# Reviewing minibinder mutations against a bacterial SCP orthologue domain

The target is a bacterial SCP orthologue domain-containing protein from Actinomycetaceae, and the sequence used here may be just one domain of it.

Target sequence: MEAIRAYVRGNELSAATRTLATRFALEEFASRHPGKSVEIRIPWVGAVQAVAGPVHTRGTPANVVEMDAETWLALVTGKPTDGQITMSGTRADLSGYLPLFGPVSELPSEE

The starting design, an 89-residue minibinder: SLLSELSKEEKKALVKELVIESEYYKEHYPDISPEALADKYGSEGQLEDMIQVLKERKGKEKLKELAKAFEENGKPKIAEAILEQARAN

The target site includes a strand-and-loop region made of Glu39 and Arg41 through Ala47, along with a helical face bearing Ala15, Ala16, Arg18, Thr19 and Arg23. Glu66, Asp68, Ala69, Glu70 and Thr86 complete it.

All structures are computed, and every verdict on binding is a prediction from a modelled interface, not a measurement. Each step mutates the parent sequence, meaning the best design so far, and is compared with it. Mutations always refer to binder residues.

## Step 1: Tyr24Asn + Gln46Glu

Tyr24 in helix 2 becomes a small amide, and Gln46 in helix 4 becomes an acid. The starting design cannot be placed reliably on the target, so none of its residues has assignable contacts. The pair is predicted to weaken binding. The variant's placement is also uncertain, leaving no contacts to explain the result.

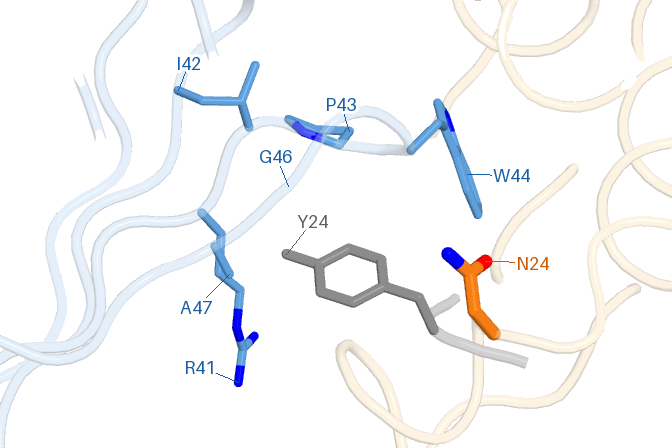
Tyr24Asn, with the old side chain in gray, the new one in orange, and target residues including Pro43, Trp44 and Gly46 in blue. Here and below, any dashes link polar atoms that lie close in one sampled model; the description keeps to bonds found in a majority of the models.

## Step 2: Val19Ile + Ala36Glu

Val19 in helix 1 grows by one carbon, while Ala36 in helix 3 gains a negative charge. The prediction is about level with the parent sequence, so neither mutation is kept. The variant does take up a defined position, with Ile19 against target Trp44 and Glu36 making no lasting contact.

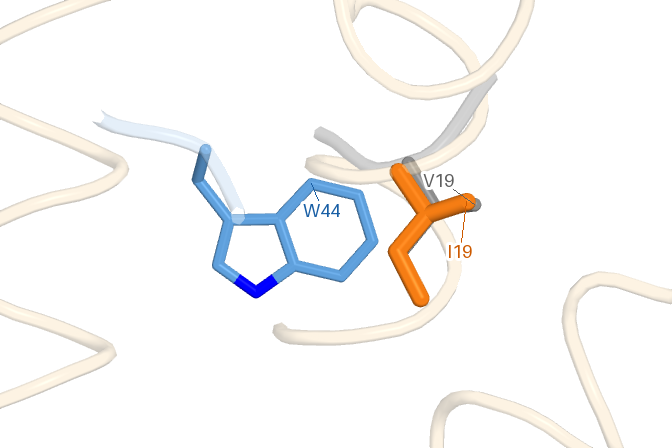
Val19Ile with target Trp44.

## Step 3: His28Arg + Glu56Lys

Long, positive side chains replace His28 in helix 2 and Glu56 in helix 4. Together they are expected to hurt binding. Without a dependable model of the complex, the cause stays open.

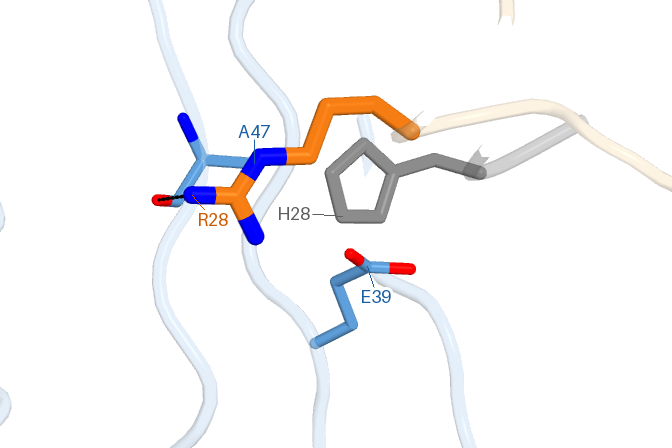
His28Arg with target Glu39 and Ala47, the old binder overlaid on the new pose.

## Step 4: Gln52Met + Val53Ala

In helix 4, polar Gln52 becomes a flexible, nonpolar methionine, and Val53 shrinks to alanine. This variant comes out behind in the prediction. It has no settled position on the target, and the two effects cannot be separated.

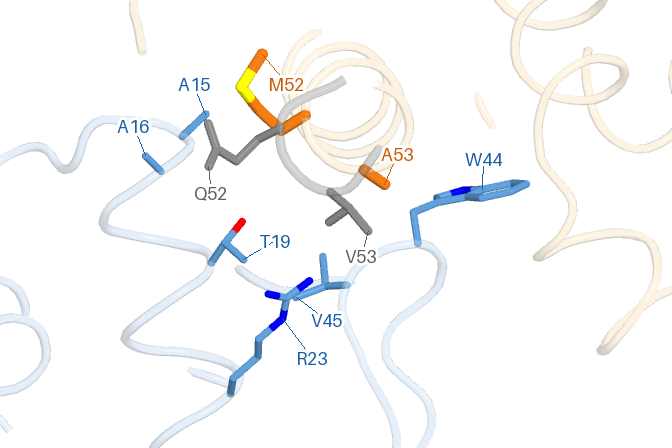
Gln52Met + Val53Ala with target residues including Ala15, Ala16, Thr19 and Trp44.

## Step 5: Tyr29Phe + Glu56Ser

Loop residue Tyr29 loses its hydroxyl, and Glu56 becomes short and neutral. The combination is computed to be unfavorable. Both mutations alter hydrogen-bonding groups, but the binding geometry is too uncertain to identify any lost partner.

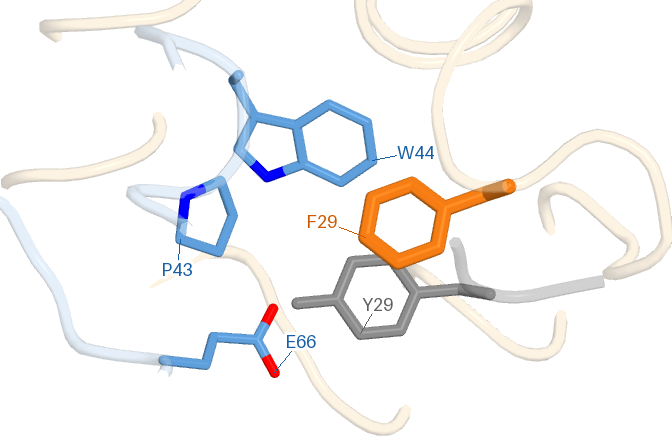
Tyr29Phe with target Pro43, Trp44 and Glu66.

## Step 6: Asp49Trp + Glu56Leu

Two acids on helix 4 give way to hydrophobic side chains, one of them very bulky. Binding is predicted to weaken. The added nonpolar surface yields no trustworthy placement, so contacts offer no explanation.

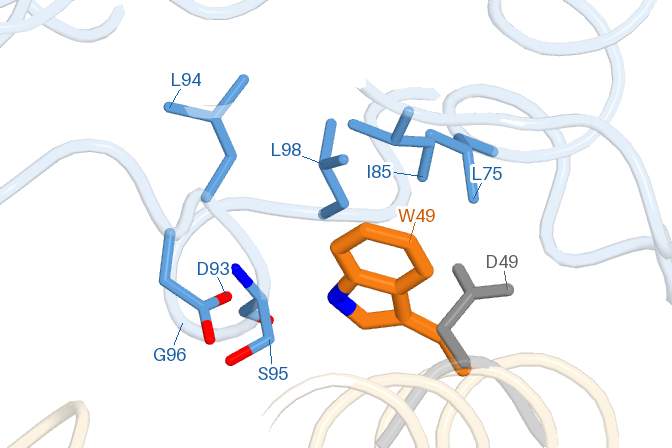
Asp49Trp with target residues including Leu75, Ile85 and Leu94, the old binder overlaid on the new pose.

## Step 7: Tyr41Lys

Tyr41, in a binder loop, trades its aromatic ring for a flexible, positive chain. The mutation is expected to hurt, and the starting design remains the parent sequence. This single change suggests that tyrosine suits the position better, though the complex is too poorly defined to show why.

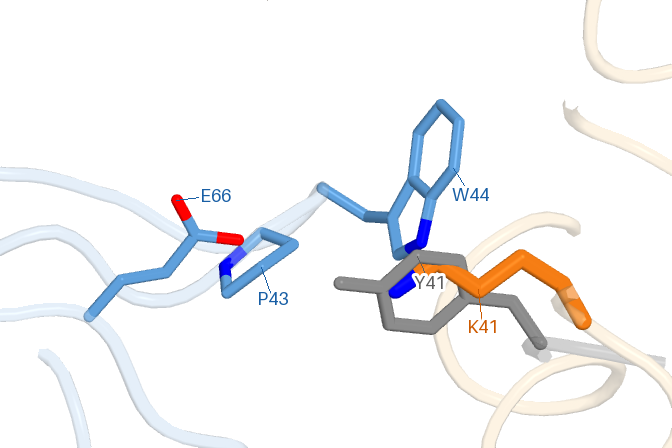
Tyr41Lys with target Pro43, Trp44 and Glu66.

## Step 8: Val15Ala + Gly45Glu

Val15 in helix 1 is trimmed to alanine, and Gly45 in helix 4 acquires an acidic side chain. The pair is predicted to strengthen binding and becomes the parent sequence.

The binder now has a defined position. Its Glu45 rests against target Arg18 and forms a salt bridge with it, although the like charge of target Glu70 is close. Binder Ala15 makes no consistent contact. The charge pairing is a plausible source of the gain, and replacing glycine may also steady the helix, but neither mutation is tested alone.

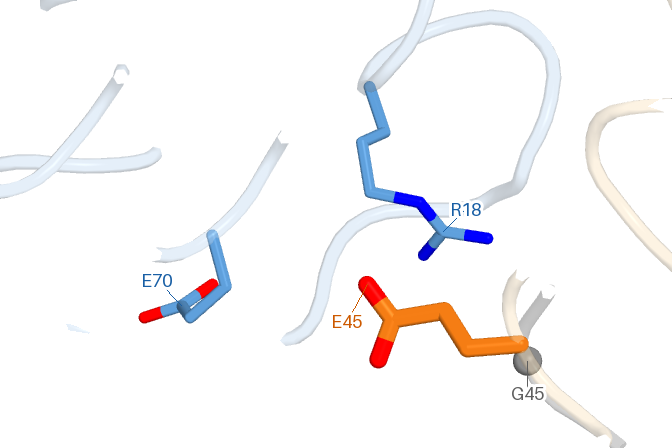
Gly45Glu with target Arg18 and Glu70.

## Step 9: Tyr29Asn + Met50Ile

In the new parent sequence, Tyr29 touches and hydrogen-bonds to target Glu66, while Met50 in helix 4 leans on target Trp44. Replacing them with asparagine and isoleucine is computed to be strongly unfavorable. The binder loses its defined placement. Asparagine may be too short to reach Glu66, and branched isoleucine may fit against Trp44 less well than pliable methionine.

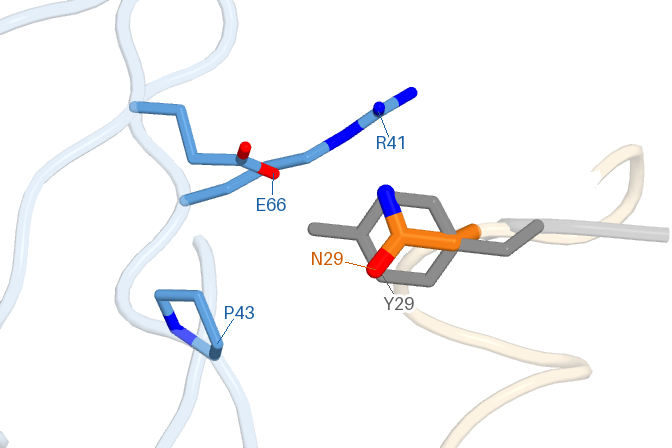
Tyr29Asn with target Arg41, Pro43 and Glu66, the variant overlaid on the earlier design's pose.

## Step 10: Tyr24Ile

Tyr24, which lies against target Pro43, Trp44 and Gly46, becomes isoleucine. The variant comes out far behind in the prediction and cannot be positioned with confidence. Hydrophobicity alone appears insufficient here. A flat ring probably matches this surface better, a reading that also fits the asparagine variant in step 1.

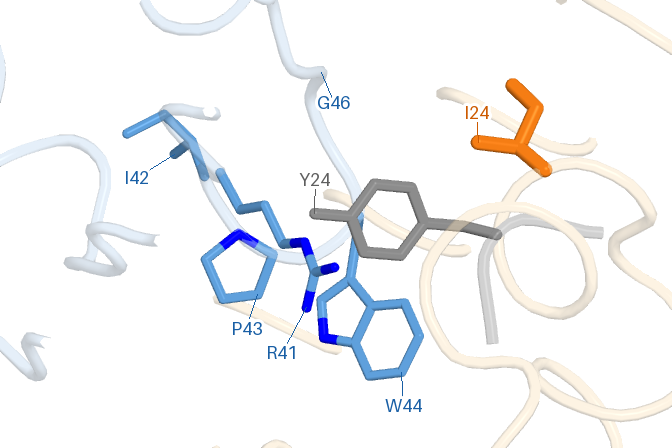
Tyr24Ile with target residues including Pro43, Trp44 and Gly46.

## Step 11: Glu56Arg

Glu56 forms a salt bridge with target Arg23, and arginine reverses its charge. This is predicted to weaken binding greatly. No reliable complex remains, plausibly because attraction has turned into repulsion. The earlier pairs containing lysine, serine or leucine here are also consistent with a preference for an acid.

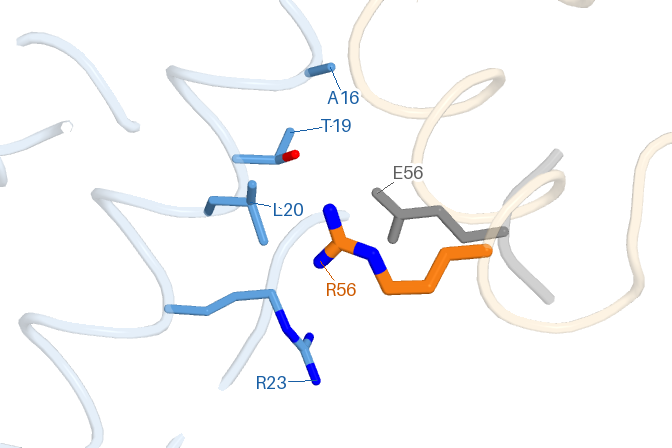
Glu56Arg with target Ala16, Thr19, Leu20 and Arg23.

## Step 12: Tyr41Gln

Binder Tyr41 contacts target Pro43, Trp44 and Glu66, making a backbone hydrogen bond to Trp44 and a further hydrogen bond to Glu66. Glutamine in its place is expected to hurt severely. The variant has no clear binding position. Glutamine can still form hydrogen bonds, as can the lysine of step 7, so the likely missing feature is the ring's broad, rigid surface.

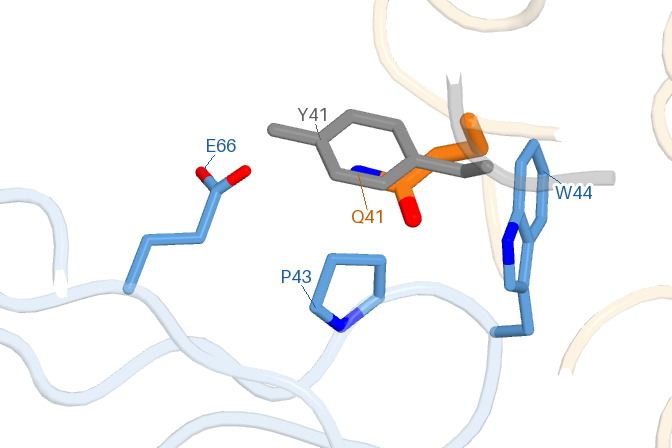
Tyr41Gln with target Pro43, Trp44 and Glu66.

## Step 13: Val19Ile + Gln52Val

Val19, touching target Trp44, becomes isoleucine, and Gln52, touching target Ala15 and Ala16, becomes valine. The pair comes out ahead in the prediction and is carried forward.

Both new residues keep the same partners. Elsewhere, binder Tyr29 gains contact with target Trp44 as binder Ser22 and Tyr25 lose it, and binder Asp49 leaves target Thr19. Compact, nonpolar valine may suit the alanine patch better than glutamine does. Val19Ile brought no net gain in step 2, but its partner mutation and background differed, so it may still contribute here.

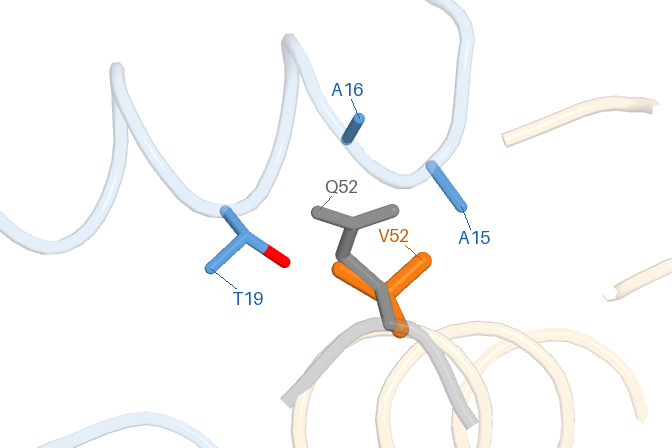
Gln52Val with target Ala15, Ala16 and Thr19.

## Step 14: Leu37Glu + Glu56Gly

Leu37 in helix 3 sits against target Trp44, and Glu56 pairs with target Arg23. Changing them to glutamate and glycine is computed to be highly unfavorable. The binder's placement becomes uncertain. A charge beside the tryptophan ring, the missing salt bridge and a helix loosened by glycine could each contribute.

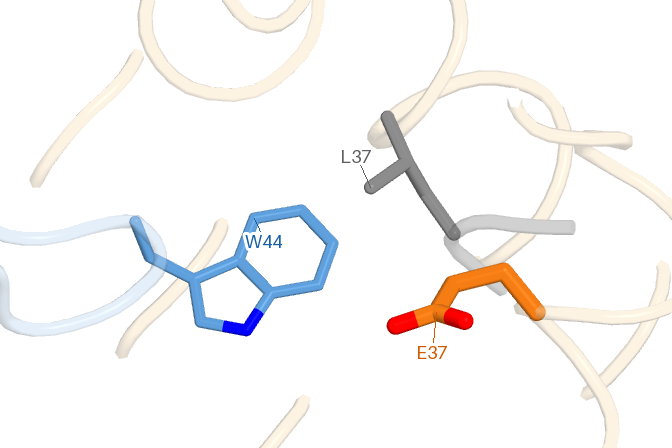
Leu37Glu with target Trp44.

## Step 15: His28Phe

His28, which only grazes target Glu39, Arg41 and Ala47, becomes phenylalanine. The mutation is predicted to strengthen binding greatly and joins the parent sequence.

Phe28 settles against those same residues, and as the only change it can take the credit. Its larger, nonpolar ring probably covers the alanine methyl and the carbon stems of the charged side chains. The unfavorable pair containing arginine in step 3 is compatible with this view.

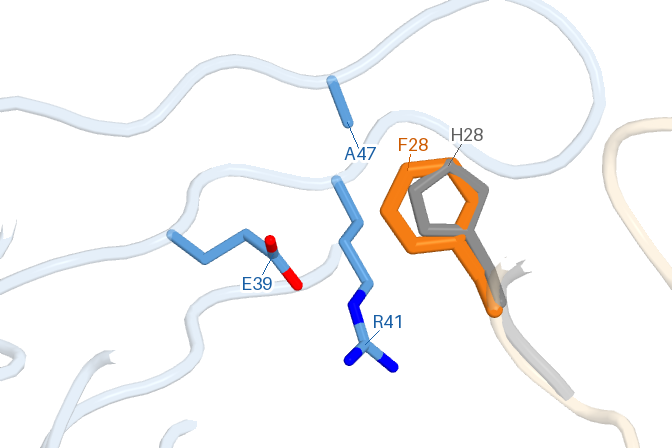
His28Phe with target Glu39, Arg41 and Ala47.

## Step 16: Pro30Lys + Val52Gln

Pro30, a loop residue with no persistent target contact, becomes lysine. Val52, against target Ala15 and Ala16, reverts to glutamine. The variant comes out far behind in the prediction.

Gln52 still touches the alanines, and Lys30 finds no steady partner. Binder Tyr24 gains contact with target Ile42 but loses its hydrogen bonds to the backbone of target Ile42 and Gly46. Binder Asp49 regains target Thr19, and binder Glu45 is no longer close to target Asp68. The result fits a preference for valine at position 52, but removing proline could also loosen the loop and shift Tyr24.

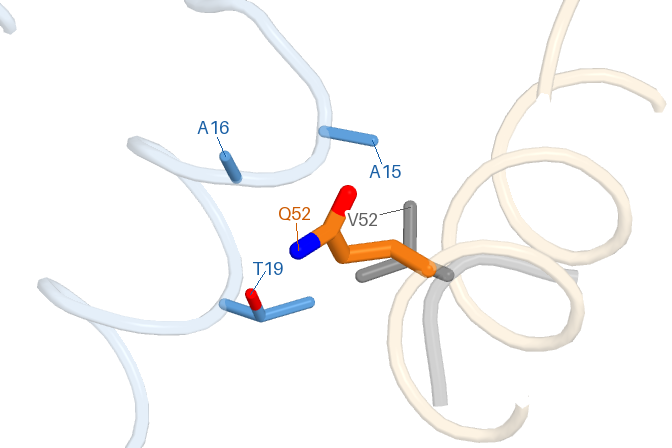
Val52Gln with target Ala15, Ala16 and Thr19.

## Step 17: Tyr24Ser + Glu56Tyr

Tyr24 hydrogen-bonds to the backbone of target Ile42 and Gly46 and lies against Pro43, Trp44 and Gly46. Binder Glu56 holds its salt bridge to target Arg23. Substituting serine and tyrosine, respectively, is expected to hurt substantially, and the parent sequence stays. The variant has no dependable placement. Serine probably lacks the ring's reach and surface, while tyrosine cannot supply the acid's charge.

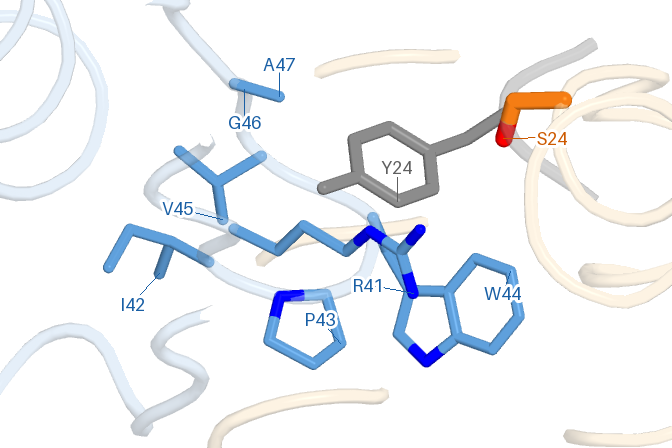
Tyr24Ser with target residues Arg41 through Ala47.

## The resulting design: Val15Ala + Val19Ile + His28Phe + Gly45Glu + Gln52Val

The best design overall comes from step 15 and includes the mutations kept in steps 8 and 13. It comes out far ahead of the start in the prediction, with a confidently modelled interface.

Final sequence: SLLSELSKEEKKALAKELIIESEYYKEFYPDISPEALADKYGSEEQLEDMIVVLKERKGKEKLKELAKAFEENGKPKIAEAILEQARAN

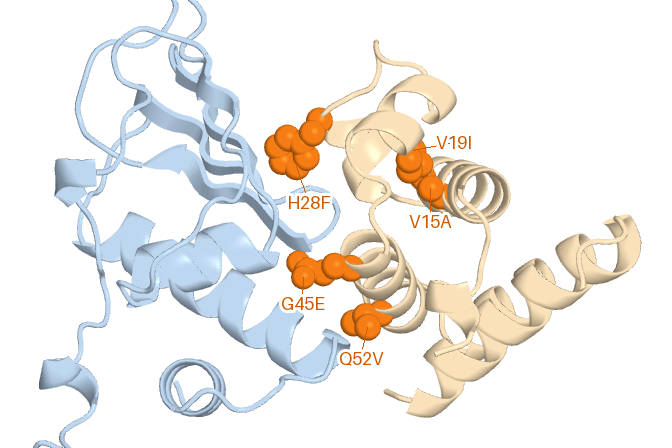
The whole final complex, with the target in pale blue, the binder in pale orange, and side chains that differ from the start as orange spheres.

## What this target wants from a binder

The predictions favor a largely nonpolar cradle for target Trp44, formed by binder Ile19, Tyr24, Tyr29, Leu37, Tyr41, Gln46 and Met50. Single mutations support tyrosine at positions 24 and 41, where it combines ring contact with hydrogen bonding. Tyr24 bonds to the backbone of target Ile42 and Gly46, while Tyr41, like Tyr29, bonds to target Glu66.

Around this core, they favor phenylalanine at binder position 28, over target Glu39, Arg41 and Ala47. A compact valine at position 52 appears to suit target Ala15 and Ala16, though that evidence comes only from paired mutations.

Along binder helix 4, the models favor acids facing the target's arginines. In the final complex, Glu56 forms a salt bridge with target Arg23, and binder Glu48 and Asp49 do so with target Arg18. Binder Glu45 now meets Arg18 through close contact and a backbone hydrogen bond instead of a salt bridge. It also bonds to the backbone of target Glu70, although the nearby charges of target Asp68 and Glu70 may carry a cost.

The predictions argue against removing the rings at binder positions 24 and 41 or reversing the charge at 56. Less directly, paired mutations warn against placing a charge at 37, shortening Tyr29, branching the side chain at 50 or replacing Pro30.